# Side-chain swaps in a minibinder for a Flavobacterium YdeI/OmpD-associated protein

We begin with a 63-residue minibinder built from three helices, with a loop and a short strand between the second and third. It lies against a largely helical surface of its target, a Flavobacterium protein annotated as bacteriocin-protection, YdeI or OmpD-associated.

Starting design: NEEEEKDEFMVSAAPEEEKEPFRSLFKTLSEEDGREDDVIEGESKLARIRRIYRKARNAYYYN

Target: MEFETILETFKDHAIGYGPHVKIPEEVYQNMLNISKDKRVICTINQTVRLHSALLQKSGMYFILFNQPLVKKQKWSIGEVLTVHLAPDDSTYGMPISEEFQEVLASDPEGSDWFHQLTPGKQRSLLHVINKIKSSQLKIERSFVILEHLKKQQGKLDYQILNQDIKAFHEKMKF

A model of the two together, with the target as the first chain:
């Protein structure tokens, strides 16, 4: 489904993002019915392709963009964008790094716990690994994440995970 | 549900400005990012991933 919309921003940055585009309600409802987990492929101006979420708040339907993307594309607030939405048929609704994929393959027990997480939690963990530039660090952090899930019996706890990463770092020193 | 929607906002948001525990997690996850990868000449990418994985596992279980 294709439509034109305007690049807007939220004045409240409590969640760290401002840039977004509104989705017509008709388009939102159609995409919600045919997508999995509200995940879509968002193509902007026939050139930029994104794994995105269908979001709603206070009767508004929208897709968030991160600020690095807006800066790279040199889009301005108030600019008209052409948006195409399609269902996202990918396994997780976002990319998985080769590093994380291989760590999952190497750790069947950890993989079982990871795949029992909600899809959103799976995406959150994939997202944080995808932001890491170093391949070696991706592998090490992927390992610690799976060990955390085993220890916590599938209950992802970000404060404890932070502690587990620090404890792993200390073990690597010795 | 609300927890799932919160996770989707986290994936879309700029995490540097989020509150705890996510702010601390992103900082800790990114510590040492920029470290050069340990590369062995002639080693495939898959072999390197497996070697680094085994090194991490050994450090975890045998320290």
């Amino acid at each position: 489904m294709e439509f034109e919309t305007i690049l807007e921003t939220f004045k409240d940055h409590a969640i760290g993002y401002g840039p977004h585009v509104k989705i017509p309600e008709e388009v939102y409802q159609n995409m919600l019915n045919i997508s999995k987990d509200k995940r879509v492929i968002c193509t902007i101006n026939q050139t930029v392709r994104l794994h995105s979420a269908l979001l709603q708040k206070s009767g508004m339907y929208f897709i968030l963009f991160n600020q690095p993307l807006v800066k790279k594309q040199k889009w301005s607030i108030g600019e008209v964008l052409t948006v195409h939405l399609a269902p996202d048929d990918s396994t997780y609704g976002m990319p998985i790094s080769e590093e994380f994929q291989e760590v999952l393959a190497s750790d069947p027990e950890g993989s079982d716990w990871f795949h029992q997480l909600t899809p959103g939690k799976q995406r959150s963990l994939l997202h944080v690994i995808n932001k890491i530039k170093s391949s070696q660090l991706k592998i090490e952090r992927s390992f610690v994440i799976l060990e955390h899930l085993k220890k916590q019996q599938g209950k992802l706890d970000y404060q404890i995970l932070n502690q587990d990463i620090k404890a792993f770092h200390e073990k690597m020193k010795f | 549900n609300e927890e799932e929607e919160k996770d989707e906002f986290m994936v879309s948001a700029a995490p540097e400005e989020e509150k705890e525990p996510f702010r601390s997690l992103f900082k800790t996850l990114s510590e040492e990012d920029g470290r050069e990868d340990d590369v062995i000449e002639g080693e495939s990418k898959l072999a390197r991933i497996r070697r680094i994985y085994r090194k991490a596992r050994n450090a975890y279980y045998y320290n």

Binder helix 1 sets F9 against target L55 and L64. Helix 2 lays F22, L25, F26 and L29 along a surface that includes target V128, Y158 and I165. In the loop, binder D37 meets target S134 to Q136, and helix 3 runs across target E102, I139, F143 and F168.

Every structure and outcome here is computed, with nothing measured in a laboratory. Each trial makes one or more swaps in the template, meaning the best design so far.

## Trial 1: M10->Y/A13->K/F26->Y/I52->Y

Where would you sort M10->Y/A13->K/F26->Y/I52->Y: stronger binder, weaker binder or no change?

Result: A stronger binder, by prediction, and our new template. Binder Y26 keeps the old ring's contacts with target H127, V128 and K131 and adds a hydrogen bond to K131. Binder Y52 extends its reach to target S135, and Y10 finds target M94 and H127, while position 13 lets go of target Y17. Tyrosine plausibly suits these partly polar surfaces, but the swaps come together and the binder shifts, so none can claim the gain.

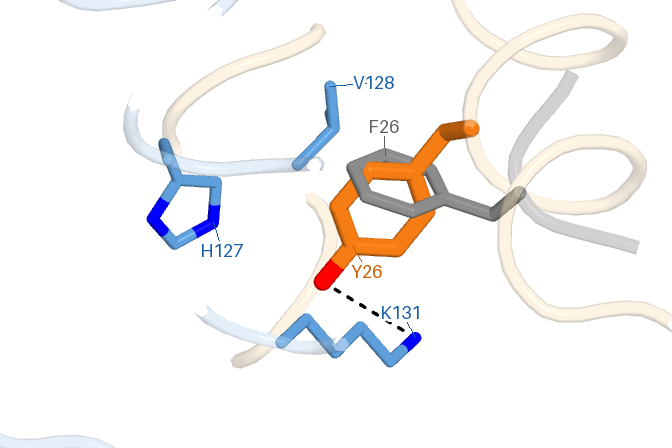
F26->Y, with the old side chain in gray, the new one in orange and target H127, V128 and K131 in blue. These views use one predicted model apiece and draw its polar contacts as dashes; the discussion ignores those that don't recur across predictions.

## Trial 2: F9->G/D37->N/A56->G

Your verdict on F9->G/D37->N/A56->G?

Result: Severely detrimental to predicted binding, so the template stays. The variant cannot be placed reliably, leaving only the old contacts to reason from. Binder F9 rests on target Y17 and L64, A56 on target E140 and F143, and D37 hydrogen-bonds to target S134 through Q136. Glycine removes packing surface and tends to loosen helices, while asparagine removes a charge. Any of these could contribute.

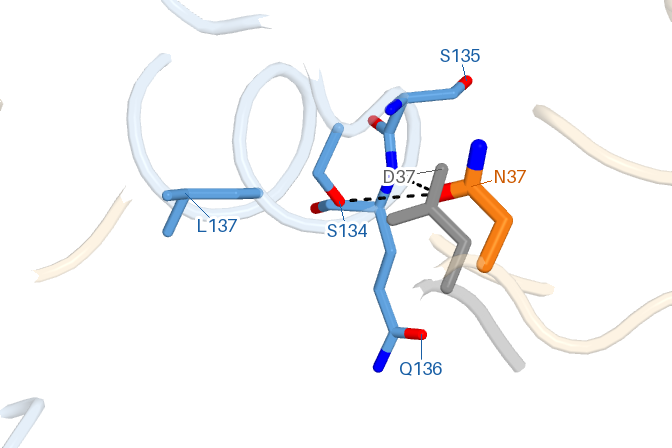
D37->N beside target S134, S135, Q136 and L137.

## Trial 3: Y10->M

Help me check this one: is the Y10->M version a better binder than the template?

Result: No, they are predicted to be on par, and Y10 stays. Methionine gives up the ring's contacts with target M94 and H127 and makes no lasting ones of its own. Those contacts appear dispensable, which suggests that the gain in trial 1 lies among the other swaps.

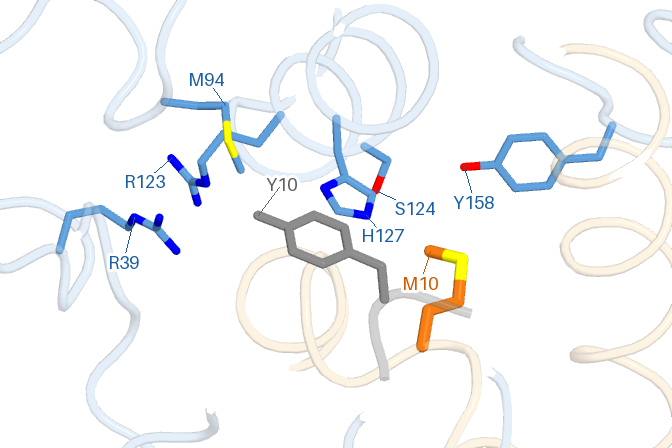
Y10->M with target M94, R123, S124 and H127.

## Trial 4: D37->T

How does D37->T look for binding?

Result: Very poor; predicted binding deteriorates sharply, and we keep the template. Binder D37 hydrogen-bonds to target S134 and to the backbone of S135 and Q136, where a target helix begins. Threonine holds none of this, the binder shifts, and its L25 leaves target Y158 and L161. A helix's first turn has free backbone NH groups that a carboxylate caps well, so losing that cap is the likely cost.

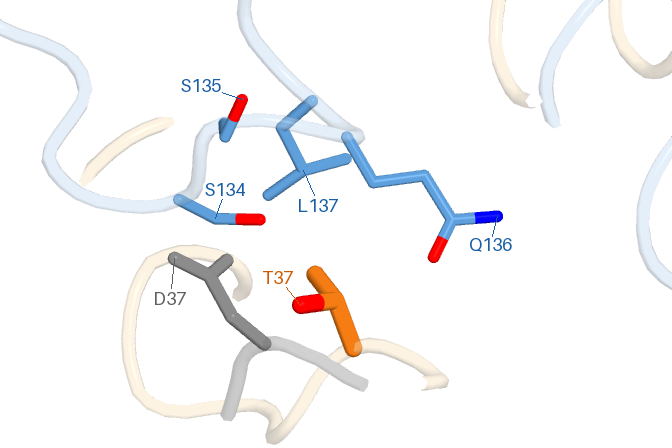
D37->T with target S134 through L137.

## Trial 5: F9->Y/E18->F/E36->P

Briefly: F9->Y/E18->F/E36->P and binding?

Result: The set impairs predicted binding and is dropped. Binder Y9 keeps target L64 but loses Y17. Binder F18 gains packing against target K121 and Y158, and P36, like the glutamate before it, only grazes target Q136. Further along, binder T28 loses its hydrogen bond to target N162. The added ring apparently does not offset the losses.

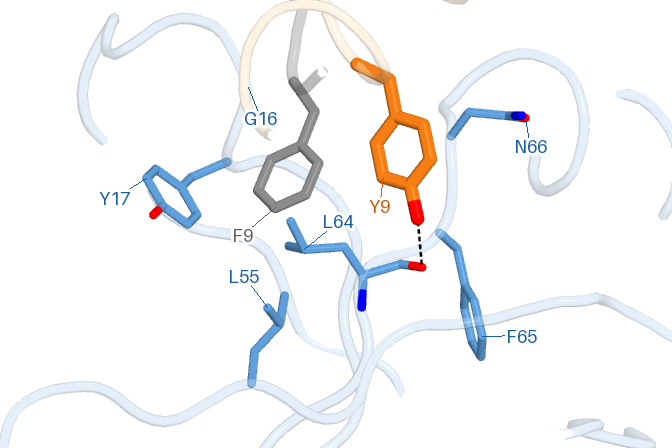
F9->Y among target Y17, L55, L64, F65 and N66.

## Trial 6: D37->S

Which bin takes D37->S: stronger, weaker or unchanged?

Result: Weaker, as computed, so D37 stays. Serine merely brushes target S134 and Q136, and binder L29 and E31 lose their backbone hydrogen bonds to target R141. Serine and threonine can cap helices, yet neither replaces aspartate here, suggesting that this site needs the carboxylate's charge or reach.

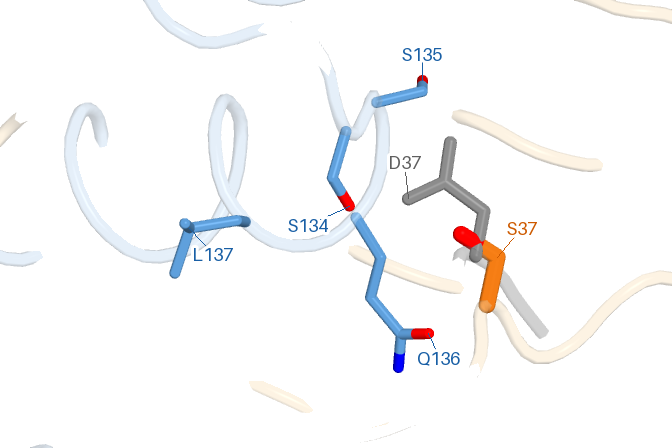
D37->S next to target S134, S135, Q136 and L137.

## Trial 7: K6->H/S12->E/D33->E/R50->H

What is the verdict on K6->H/S12->E/D33->E/R50->H?

Result: Neutral for predicted binding, and the template stands. Binder position 6 trades target N66 for K121 and Y158, and E12 picks up target H13 and A14. Meanwhile binder E33 loses the aspartate's contacts with target S134 and L137, and H50 offers target E102 a hydrogen bond in place of a salt bridge. Gains and losses may simply cancel.

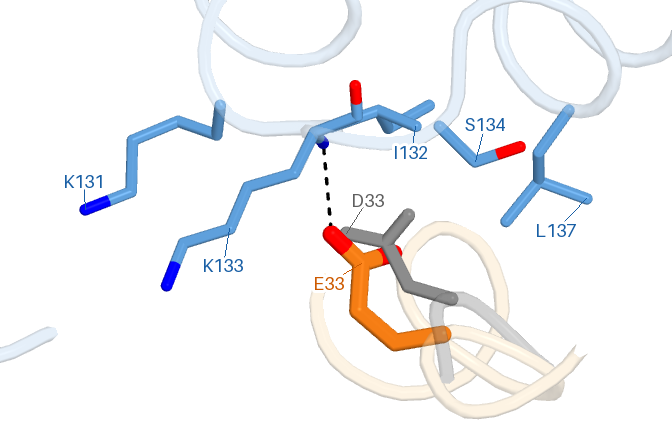
D33->E with target I132, K133, S134 and L137.

## Trial 8: F22->L

Would you say the F22->L version binds better than the template?

Result: Yes, it is predicted to, and it becomes the template. Phenylalanine touches target S124, V128 and Y158, whereas leucine keeps only Y158, so the local contacts do not explain the gain. Elsewhere, binder E5 now engages target Y17, P68 and K71. Perhaps the smaller hydrophobic side chain lets helix 1 settle differently.

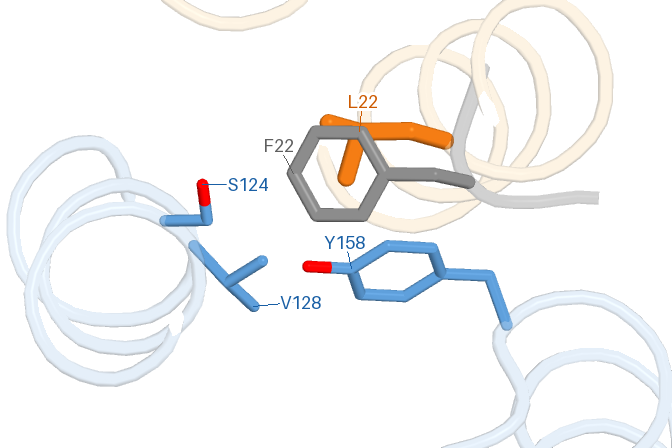
F22->L with target S124, V128 and Y158.

## Trial 9: D7->W/P21->N/L29->Y/N63->D

How do you expect D7->W/P21->N/L29->Y/N63->D to fare?

Result: Poorly; modelled binding deteriorates, and nothing carries forward. Binder W7 lies against target H127 and K131 but forfeits aspartate's hydrogen bond and salt bridge to them. Binder Y29 leaves leucine's place among target V128, R141 and I165 for K131 and I132, possibly because the ring is too large. Binder positions 21 and 63 also lose hydrogen bonds, to target N162 and K171 respectively, so we cannot single out a cause.

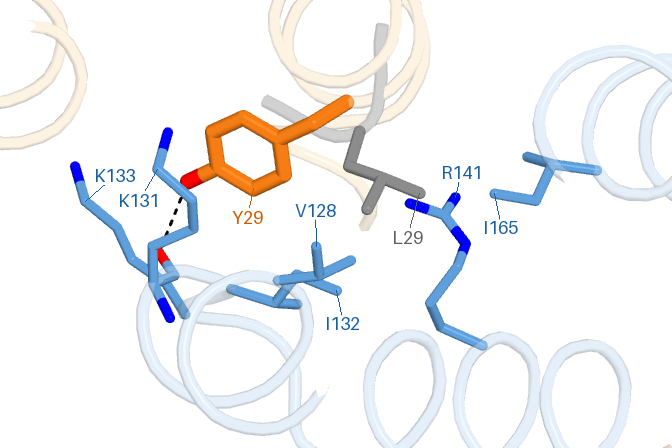
L29->Y amid target V128, K131, I132, R141 and I165.

## Trial 10: L22->F/S24->N/R50->L/Y52->F

In short, what does L22->F/S24->N/R50->L/Y52->F do to binding?

Result: It is predicted to impair it, and the template holds. Binder L50 cannot keep arginine's salt bridge to target E102, and F52, lacking the hydroxyl, loses target S135. Binder position 24 remains at the fringe of target N162. Binder F22 regains target S124 and V128, but it reverses the favorable swap of trial 8, which alone might account for the decline.

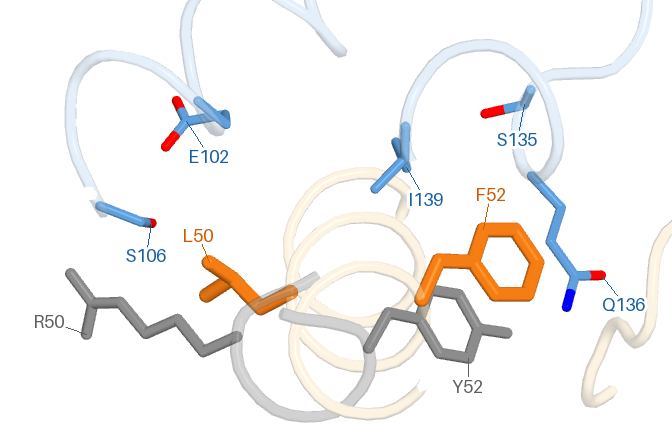
Y52->F and R50->L with target E102, S106, S135, Q136 and I139.

## Trial 11: E32->L

Stronger, weaker or no change: where does E32->L belong?

Result: No change in computed binding, so the template keeps E32. Glutamate's salt bridge to target R141 gives way to leucine's packing against target K166 and H169. The two arrangements seem to be worth about the same.

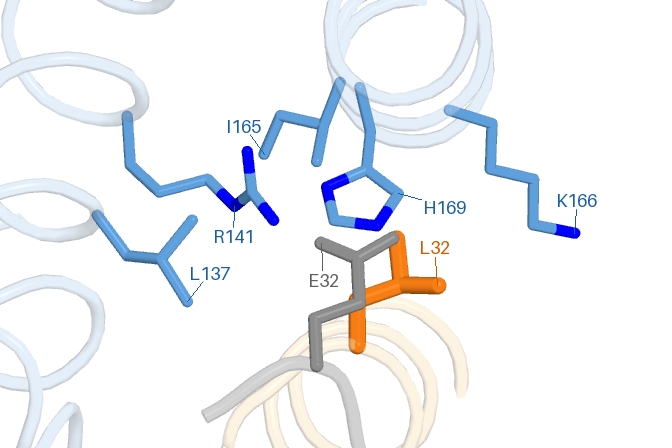
E32->L near target R141, I165, K166 and H169.

## Trial 12: L22->Y/D38->E/Y52->D/R57->G

How would you judge L22->Y/D38->E/Y52->D/R57->G?

Result: Strongly detrimental in the prediction, and we set it aside. Binder Y22 adds target S124, but E38 loses the backbone hydrogen bond to target Q136. Binder D52 puts a charge where a ring covered target I139, and G57 all but abandons target F143. Poorer cover for this hydrophobic surface and a less stable helix 3 are plausible causes, though neither is tested alone.

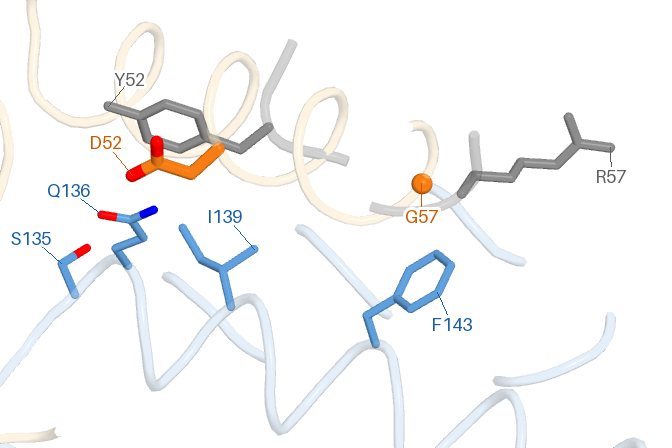
Y52->D and R57->G with target S135, Q136, I139 and F143.

## Trial 13: K6->L/E8->R/L22->K/D38->T

Can you tell me whether K6->L/E8->R/L22->K/D38->T makes a better binder than the template?

Result: No, it is predicted to be poorer, and the template remains. The binder shifts, with position 6 moving from target P68 to Y17, L55 and L64. Binder R8 lands near target R39 and R123, where like charges probably repel. Binder K22 nearly loses target Y158, and T38 lacks the backbone hydrogen bond to target Q136.

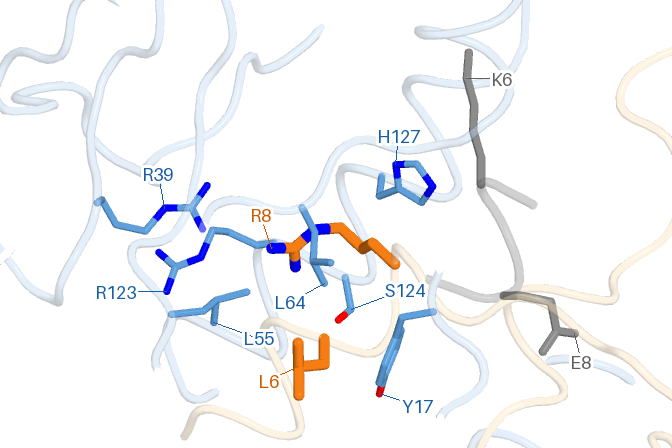
E8->R and K6->L, with the old binder overlaid on the new pose, among target Y17, R39, L55, L64 and R123.

## Trial 14: Y10->M

How does Y10->M look now that the template carries L22?

Result: Unremarkable, with predicted binding about the same, so Y10 stays. This time methionine keeps the ring's partners, target M94 and H127, and adds target R123. Either side chain seems acceptable here.

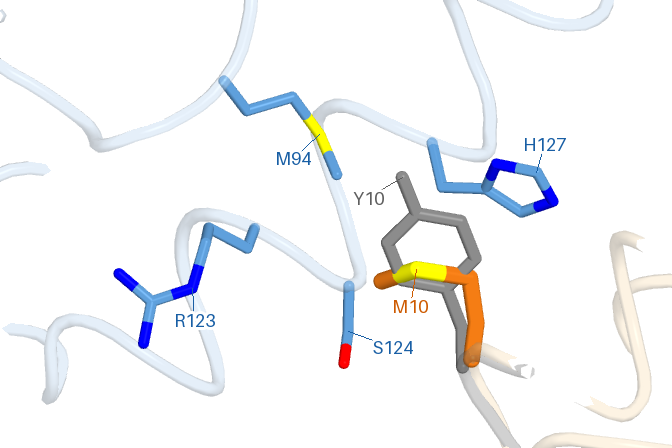
Y10->M beside target M94, R123, S124 and H127.

## Trial 15: Y10->M/K13->L/E32->L

Quickly: Y10->M/K13->L/E32->L and binding?

Result: The set improves predicted binding and becomes the template. Binder M10 keeps target H127 and trades M94 for R123, while position 32 exchanges its salt bridge to target R141 for contact with H169. Binder K13 sits near the like charge of target R39; leucine removes that pairing while only skimming target L55 and L64. Since the other two swaps are each neutral alone, relief of repulsion is a reasonable inference, though the combination may also matter.

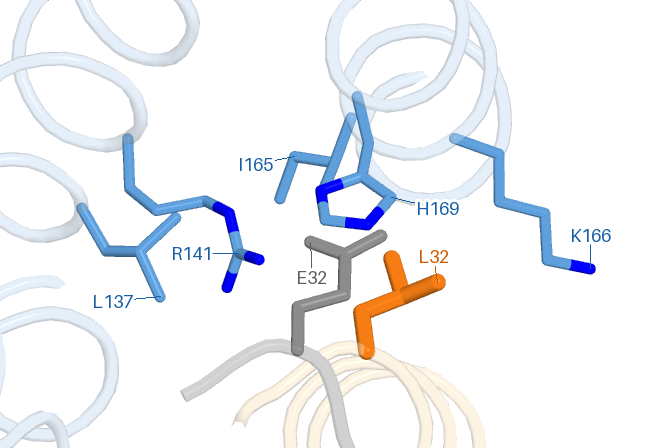
E32->L with target L137, R141, I165, K166 and H169.

## Trial 16: Y60->R

Into which bin goes Y60->R: stronger, weaker or no change?

Result: No change is predicted, and we keep Y60. Arginine still lies against target F143 and E147 and adds a salt bridge to the latter, but it loses target F168 and the backbone hydrogen bond to K171. The charge pair seems only to repay what is lost.

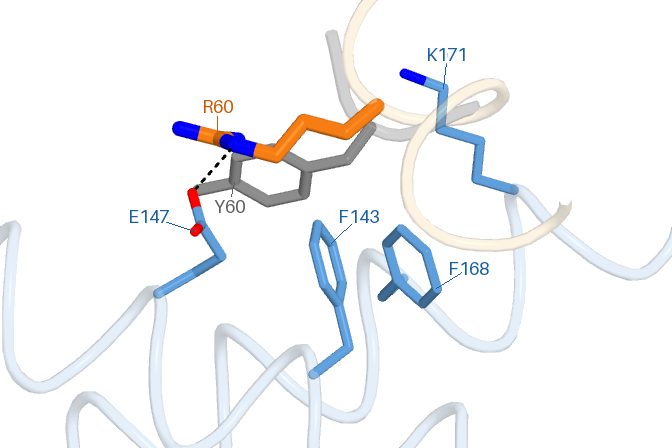
Y60->R with target F143, E147, F168 and K171.

## Trial 17: S12->V/P21->M/Y52->K/A56->W

Your verdict on S12->V/P21->M/Y52->K/A56->W?

Result: Highly detrimental to modelled binding, so the template stands. Binder V12 keeps target Y17, and M21 adds target Q159. Binder K52 hydrogen-bonds to target Q136 but loses S135, while W56 leaves target F143 and spreads over Q136, I139, E140, F168 and M172. Nearby, binder D38 loses its backbone hydrogen bond to target Q136. Tryptophan may crowd a space suited to alanine, though the loss of the ring at binder position 52 could matter as much.

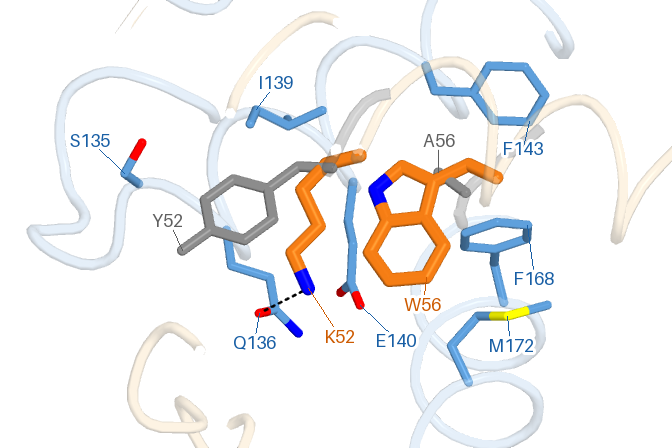
A56->W and Y52->K among target Q136, I139, E140, F143, F168 and M172.

## What does this target want from a binder?

The best design is the template from trial 15, predicted to bind far better than the start and with a confidently modelled interface. Its net swaps are A13->L/F22->L/F26->Y/E32->L/I52->Y.

Final design: NEEEEKDEFMVSLAPEEEKEPLRSLYKTLSELDGREDDVIEGESKLARIRRYYRKARNAYYYN

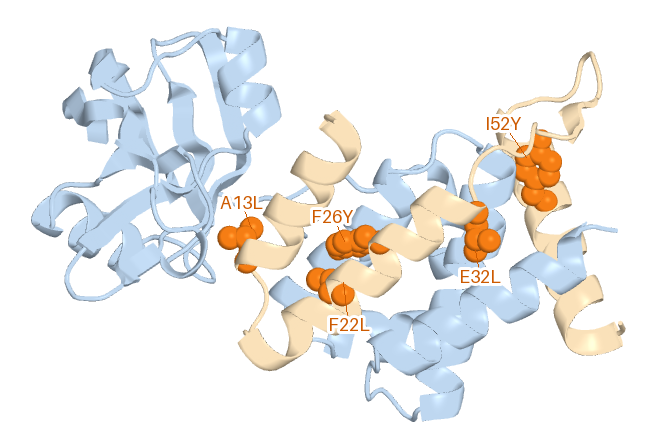
The whole final complex, with the target in pale blue, the binder in pale orange and side chains that differ from the start as orange spheres.

The predictions most clearly favor aspartate at binder position 37, where it appears to cap the target helix beginning at S135. On helix 2 they prefer leucine to phenylalanine at 22, against target Y158.

Grouped swaps give less certain support to the rest. The favored binders have F9 against target Y17 and L64, Y26 and L29 around target V128, and an uncharged residue at 13. They keep D38 beside target Q136 and pair R50 with target E102. Their helix 3 covers target I139, F143 and F168 with Y52, a small A56, and the neighboring I49 and Y53, which no trial varies. There is latitude at binder positions 10 (methionine or tyrosine), 32 (glutamate or leucine) and 60 (tyrosine or arginine).

Above all, the predictions advise against replacing binder D37. More tentatively, they disfavor positive charge near target R39 and R123, glycine in the contacting helices, charge at binder 22 or 52, and bulky rings at binder 29 or 56.